# Substitutions in a minibinder against a Deinococcus HDIG-domain protein

The target was a putative nucleotidyltransferase with an HDIG domain, from Deinococcus.

Target sequence: MGLALEVRDGETKGHTDRVTALALRLARALRWGAYLHDIGKIAIPDTVLLKPGSLDAYEWAVMRSHVLEGLRFAQTLGFLPQAALEVVADHHERWDGQGYPADKAGHEISLAGRLFALCDVYNALTSERPYKAAWSPRAALAEIEAQAGRHFDPELTQLFVQVIGVHQALSH

Starting binder: MKKYSKRELELIIALTILYQELGGREPNDEDYEAFAILAEGFDQGKSLKESFNKVVEYVNENQ

A model of the two together, with the target as the first chain:
């Protein structure tokens, strides 16, 4: 109870307590990223959002603009924690630098953004959608692992796969 | 920027996963106790499997 109350309040002492508080702040920020990500997609024309293959210069300007507008909106709200703003800014960046809007690569991408990318794709693959059956956790993790060093941070990917694997084994 | 050890990243990911399983509801006192149990396993140097197993045991005891 005492540790749980300290974590809940965000008032922690010592090293592990600070890491736990950060983890929970990141987890809350990922919810904000998911909401804001979904809202931002409504503003992107389907001809751009759903286009197979590479985007041309105009289409990239559309994608970059909607992310930047979303970040500006999130900043004006005034109540979002820093980690949530980091998710909004970074959630479309790729570890290999092929993302947008700022073409960040590697550790230029916030930890929140790098973690969100893994969670977002895992959830997308394992959730049933119109015209798509949910993938097994194993199949989703294999796809995520195949993108290590490209879409995703390779160290976080390795750890994410390990953690999900243990969690799934104990859940069934 | 600040770097986190492999062990710290492991805990961050594990707590994030537990939090996401709430599905949109706010954590209650029992959820925060589950988070604390996982973090305590990390503090004690326990494996991920052992730490998650303690969380599962806690959840089962409170049903």
């Amino acid at each position: 109870m005492g540790l749980a109350l300290e974590v809940r309040d965000g008032e922690t002492k010592g090293h592990t307590d600070r890491v736990t508080a950060l983890a929970l702040r990141l987890a809350r920020a990922l919810r904000w990223g998911a909401y804001l990500h979904d809202i931002g997609k409504i503003a992107i024309p389907d001809t751009v959002l759903l286009k197979p293959g590479s985007l041309d210069a105009y289409e990239w300007a559309v994608m970059r603009s909607h992310v930047l507008e979303g970040l500006r909106f999130a900043q004006t709200l005034g109540f979002l924690p820093q980690a949530a703003l980091e998710v909004v800014a970074d959630h479309h960046e790729r570890w290999d630098g092929q993302g947008y809007p700022a073409d960040k690569a590697g550790h230029e991408i916030s930890l929140a953004g790098r973690l969100f990318a893994l969670c977002d794709v895992y959830n997308a693959l394992t959730s049933e959608r119109p015209y798509k059956a949910a993938w097994s956790p194993r199949a989703a993790l294999a796809e995520i692992e195949a993108q290590a060093g490209r879409h995703f941070d390779p160290e976080l990917t390795q750890l994410f796969v390990q953690v999900i694997g243990v969690h799934q084994a104990l859940s069934h | 920027m600040k770097k986190y050890s492999k062990r710290e990243l492991e805990l961050i990911i594990a707590l994030t996963i537990l939090y996401q399983e709430l599905g949109g509801r706010e954590p209650n006192d029992e959820d925060y106790e589950a988070f604390a149990i996982l973090a305590e396993g990390f503090d004690q140097g326990k494996s991920l499997k052992e730490s998650f197993n303690k969380v599962v045991e806690y959840v089962n005891e409170n049903q």

All structures and changes in binding described here were computed, not measured.

## I13L+F35I

This mutant was predicted to impair binding severely. Binder I13, on the first helix, had rested against target L156, L159, F160 and V163, while F35, on the second helix, had covered target L24. Both replacements were hydrophobic, yet the complex could no longer be modelled reliably. Shape may have mattered at either position.

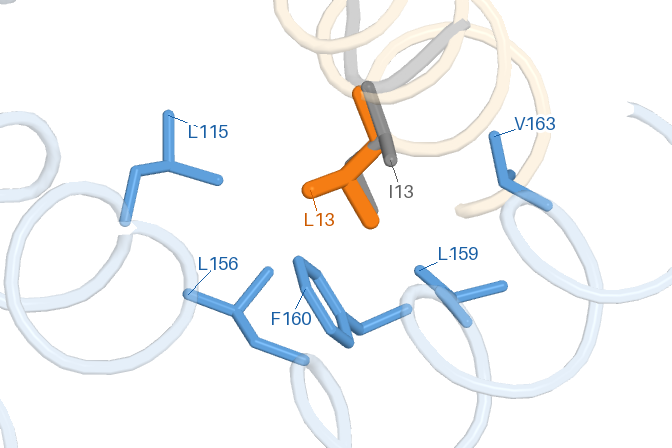
The binder's I13L substitution near target L156, L159, F160 and V163, with the old side chain gray, the new one orange and target residues blue. Throughout, dashed lines are the polar contacts of just the one model drawn; only those that persist from model to model count as bonds in the text.

## S5T+E8D

The pair was predicted to improve binding and became the best design so far. Binder position 5, in the opening loop, made no lasting target contact before or after. D8 kept the glutamate's hydrogen bond to target H15 and its packing against H15 and V19, and binder L11 gained contact with V19. The shorter acid may have seated the helix more snugly, but neither substitution was tested alone.

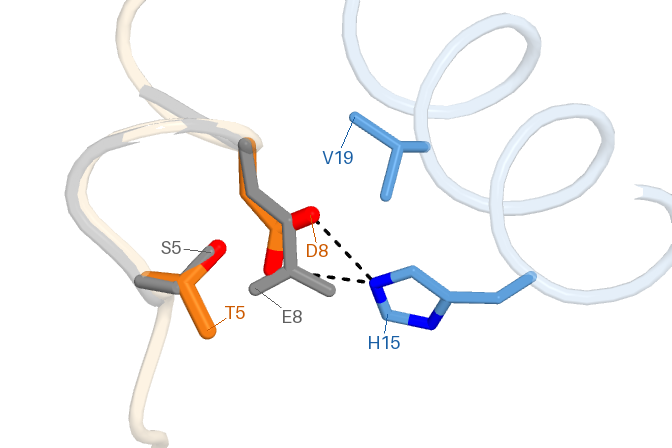
Binder E8D and S5T, with target H15 and V19.

## E21I

By the score, E21I was far inferior to the best design so far. Binder E21, late in the first helix, had lain against target H167 and hydrogen-bonded to it. Isoleucine cannot make that side-chain bond, which may explain why no dependable binding mode emerged.

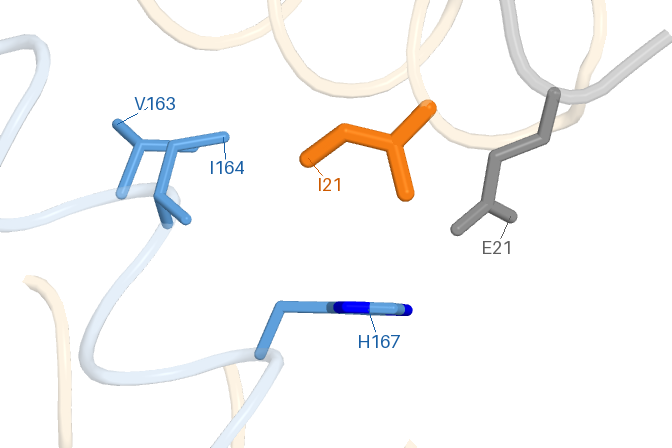
Binder E21I beside target V163, I164 and H167.

## D8I+Y19N

A large loss of binding was predicted. Binder I8 still touched target V19 but lost the hydrogen bond to H15. Binder Y19 had spread across target A27, R28 and R31, whereas the smaller asparagine packed only against A27 and made a backbone hydrogen bond to R31. Binder E26 also switched its salt bridge from target R31 to R28. Either end of the helix could have caused the loss.

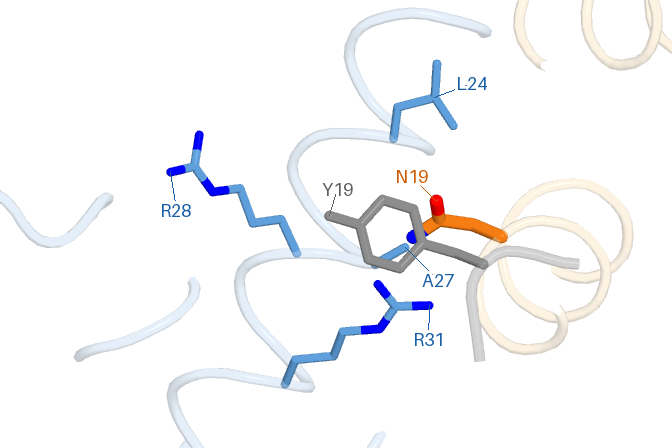
Binder Y19N with target L24, A27, R28 and R31.

## L18Q+E21F

This mutant was inferior by the score. Binder L18 had only grazed target H167, and glutamine found no consistent partner. F21 lay against H167 without the glutamate's hydrogen bond, and binder I17 lost contact with that histidine. The missing bond was a plausible cause, although L18Q may have contributed.

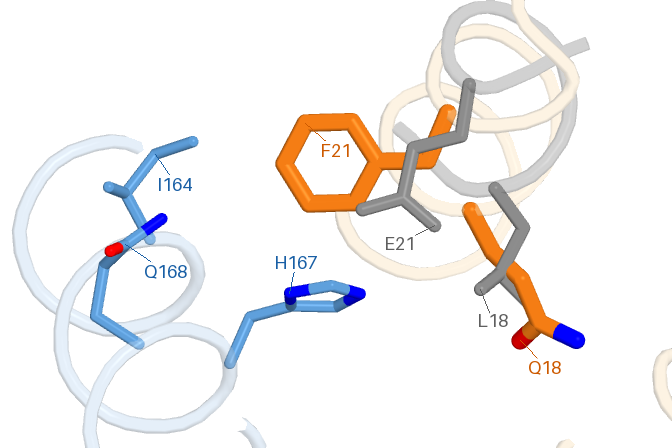
Binder E21F and L18Q near target I164, H167 and Q168.

## E21N+D43E

Predicted binding hardly moved, and the pair was not kept. Binder N21 preserved the hydrogen bond to target H167, suggesting that a neutral polar group could serve. On the second helix, binder E43 traded the aspartate's hydrogen bond to target T16 for one to the backbone of target K13, while approaching the like charge of target D17.

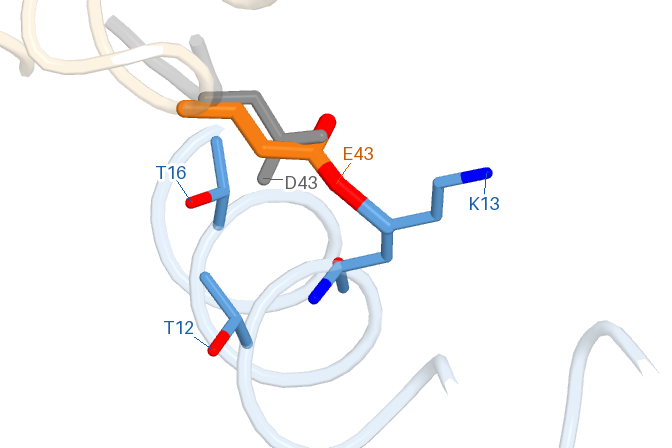
Binder D43E with target T12, K13 and T16.

## D8R

Arginine here was predicted to impair binding sharply. It retained contact with target V19 but lost the aspartate's bond to H15, and neighboring binder L9 came away from target L156. Together with the E8, D8 and I8 designs, this suggested that position 8 needed an acid able to accept a hydrogen bond from the histidine.

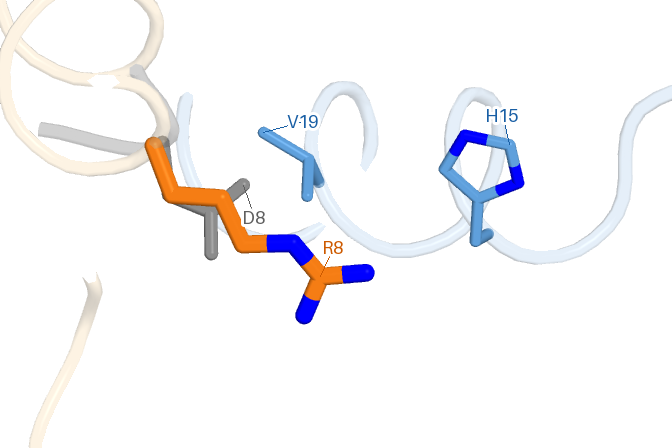
Binder D8R beside target H15 and V19.

## F52M

The score was essentially unchanged, so F52 stayed. On the binder's third helix, it had covered target V163, V166 and H167. Methionine kept the last two contacts, and binder N53 reached target L170. A flexible hydrophobic chain apparently sufficed in place of the ring.

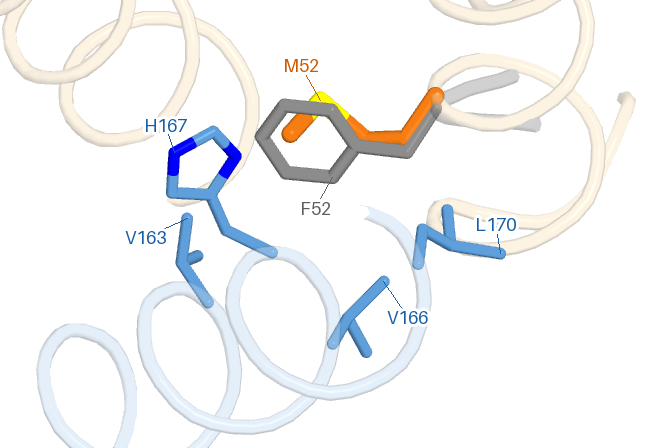
Binder F52M with target V163, V166, H167 and L170.

## L11I+R25I

Binding was predicted to suffer greatly. Binder L11 had leaned on target V19, and R25, in the loop after the first helix, had made a backbone hydrogen bond to target R31. The mutant could not be placed confidently on the target. Isoleucine branches close to the backbone and might have disturbed either the helix or the loop.

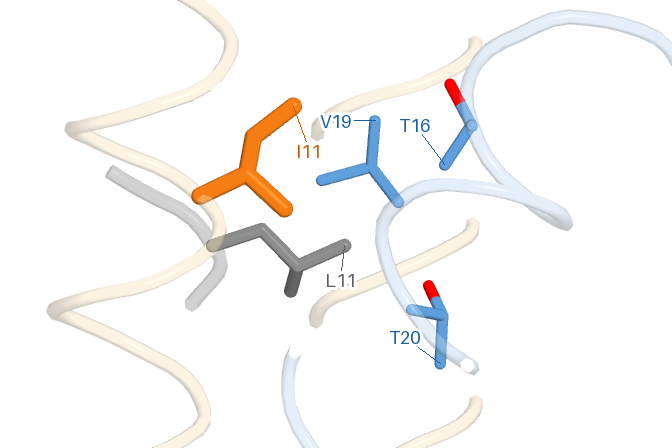
Binder L11I near target T16, V19 and T20.

## D43E

Alone, this substitution left predicted binding about the same and was set aside. Like the aspartate, binder E43 packed against target T16 and hydrogen-bonded to it, so the site seemed to accommodate either length of acid.

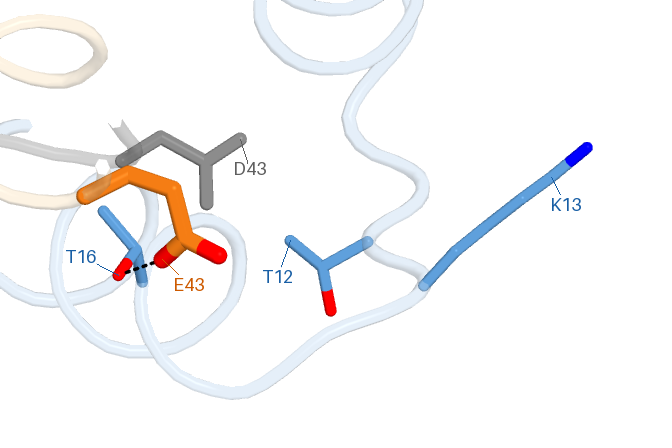
Binder D43E alongside target T12, K13 and T16.

## I13A+D43E

This combination was far inferior by the score. Binder I13 had nestled against target L159, F160 and V163, but alanine only brushed L115, L156 and L159. Binder Y4, K6 and L9 each lost a contact, and E43 lost the hydrogen bond to target T16. Since D43E alone had been neutral, the likely cause was the removal of hydrophobic bulk at position 13.

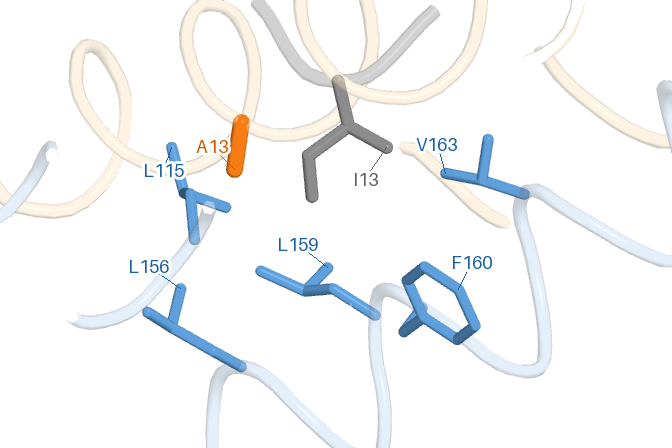
Binder I13A facing target L115, L156, L159, F160 and V163.

## L11I+T16N

These substitutions were predicted to impair binding. Binder I11 kept the contact with target V19, so L11I by itself probably did not explain the collapse of L11I+R25I. At binder position 16, threonine had touched target L115, whereas asparagine touched A27. A polar amide may have suited these nonpolar surroundings poorly, although its effect was not isolated.

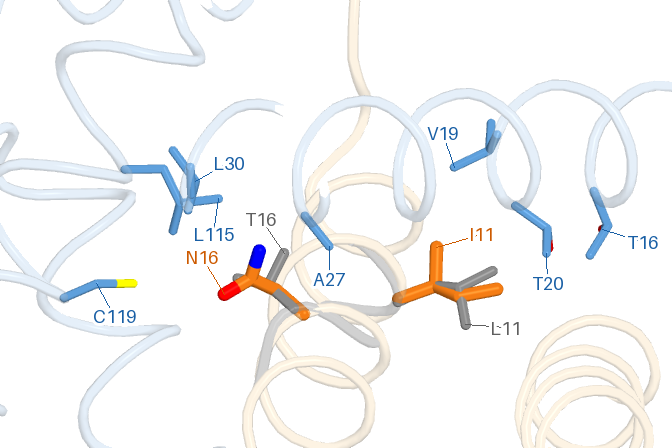
Binder T16N and L11I, with target residues including V19, A27, L30 and L115.

## V56M

No appreciable change in binding was predicted, and valine remained. Binder V56, on the third helix, had skimmed target L170. The longer methionine skimmed both L170 and S171 without packing firmly against either.

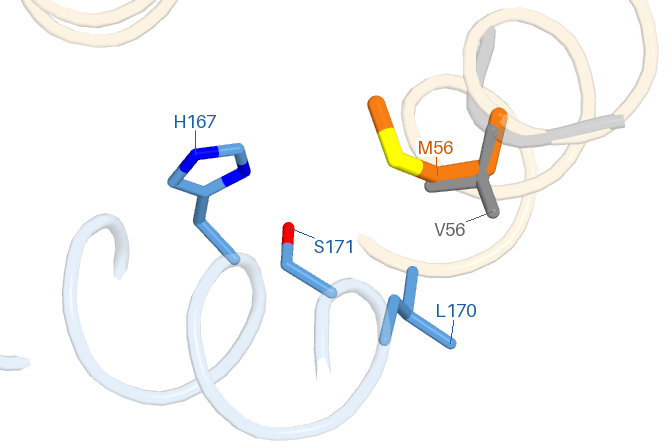
Binder V56M near target H167, L170 and S171.

## L9K+G24N

The score placed this mutant far below the best design so far. Binder L9 had packed against target E155, L156 and L159, but lysine held no stable contact, and the binder shifted on the target. In the binder's loop, N24 lost the glycine's backbone hydrogen bond to target R31. A charge facing two leucines, a less adaptable loop, or both could have been responsible.

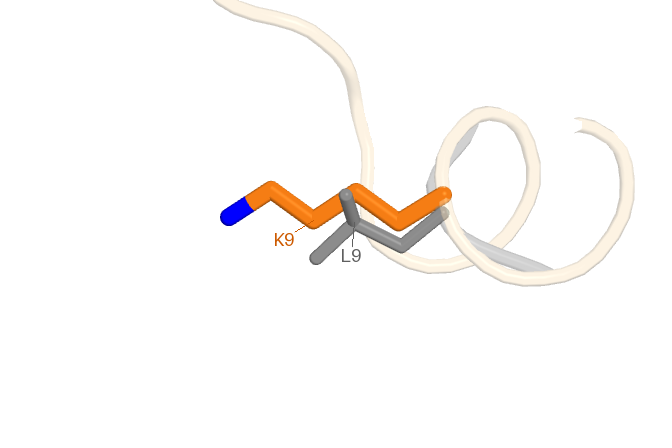
Binder L9K, with the old binder superimposed on the new pose and no target residue near enough to draw.

## L15R+E21A

Severely impaired binding was predicted, with no trustworthy model of the complex. Binder L15 had fitted against target T20 and A23, small residues that offered little to a long, charged arginine. Alanine at binder position 21 also removed the group that had bonded to target H167, so there were two plausible causes.

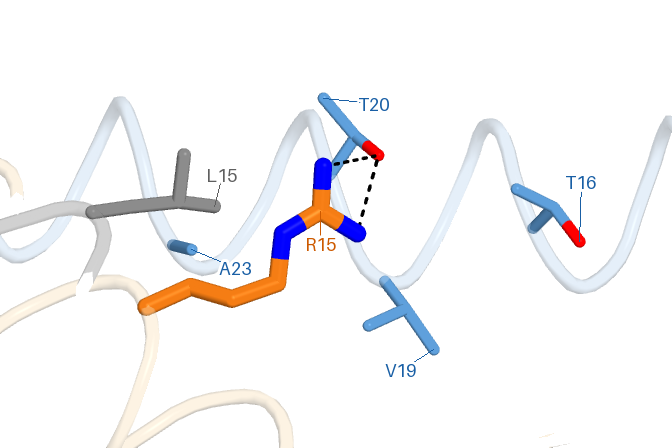
Binder L15R with target T16, V19, T20 and A23.

## Y19D+R25Y

The pair proved inferior by the score. Where tyrosine had packed, binder D19 formed salt bridges with target R28 and R31, and the backbone hydrogen bond from binder position 25 moved from R31 to R28. However, binder E26 lost its salt bridge to R31, and E21 lost its bond to target H167. The new charge pairs apparently did not repay the rearrangement.

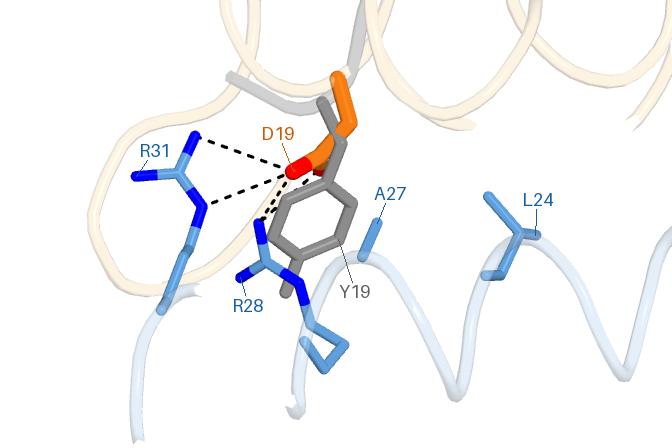
Binder Y19D near target L24, A27, R28 and R31.

## L22I

This mutant scored about level with the best design so far and was not adopted. At the end of the binder's first helix, both side chains made only glancing contact with target R31. A new hydrogen bond between binder E10 and target Q162 brought no evident benefit.

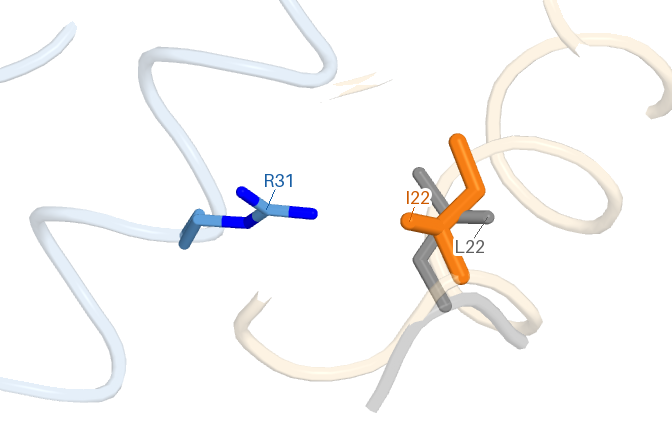
Binder L22I beside target R31.

## E21D+D43P

Predicted binding was again little changed, and neither substitution was retained. Binder D21 maintained the hydrogen bond to target H167, as asparagine had. Binder P43 touched target T16 without bonding to it, suggesting that this hydrogen bond was dispensable.

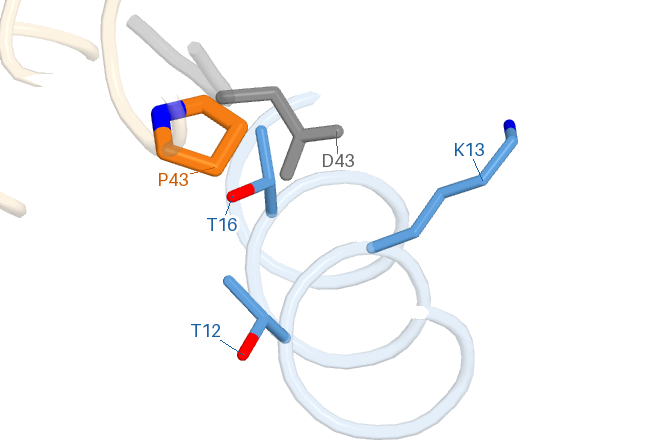
Binder D43P with target T12, K13 and T16.

## T16I

T16I was predicted to improve binding and was carried forward. The binder's threonine had touched target L115. Isoleucine instead packed against target A27 and L30, while binder I13 took up the L115 contact. Replacing a hydroxyl with hydrocarbon probably filled this nonpolar site better, consistent with the poorer result of the mutant containing T16N.

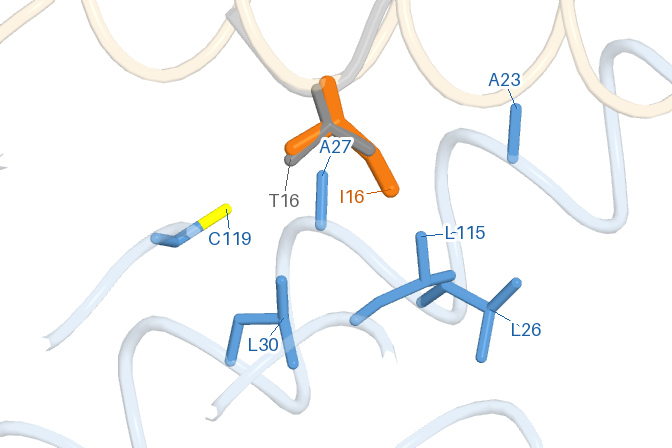
Binder T16I among target A23, L26, A27, L30, L115 and C119.

## What the predictions favored

The best design overall carried S5T+E8D+T16I and was far superior to the starting binder by the score, with a confidently modelled interface.

Final binder: MKKYTKRDLELIIALIILYQELGGREPNDEDYEAFAILAEGFDQGKSLKESFNKVVEYVNENQ

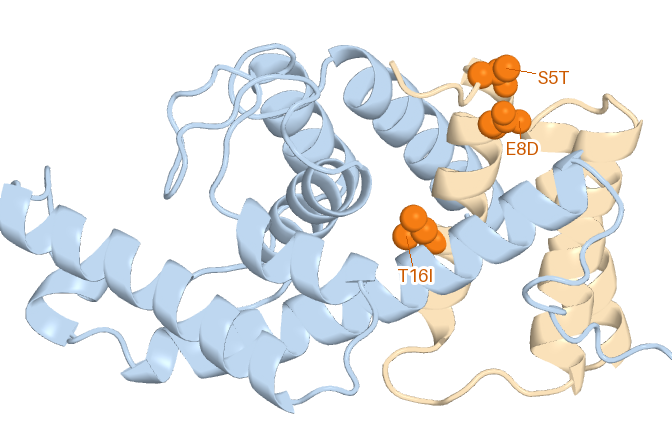
The final complex, with the target pale blue, the binder pale orange and the side chains that differ from the start as orange spheres.

The predictions favored a hydrophobic face along the binder's first helix. L9 and I13 covered the target patch around L156, L159, F160 and V163, L15 met T20 and A23, and I16 reached A27 and L30. Mutants that put alanine, a charge or an amide at these positions fared worse, although each carried a second substitution.

At the helix ends, the models preferred an acid at binder position 8 for target H15, and glutamate, aspartate or asparagine at 21 for target H167. The final model showed E21 only packing against H167, so that hydrogen bond remained uncertain. Binder Y19 and the G24 to E26 loop, facing target R28 and R31, appeared best left intact, while binder positions 22, 43, 52 and 56 tolerated the replacements tried. Overall, the predictions favored filling the nonpolar center, keeping charges out of it, and preserving polar partners for the two target histidines.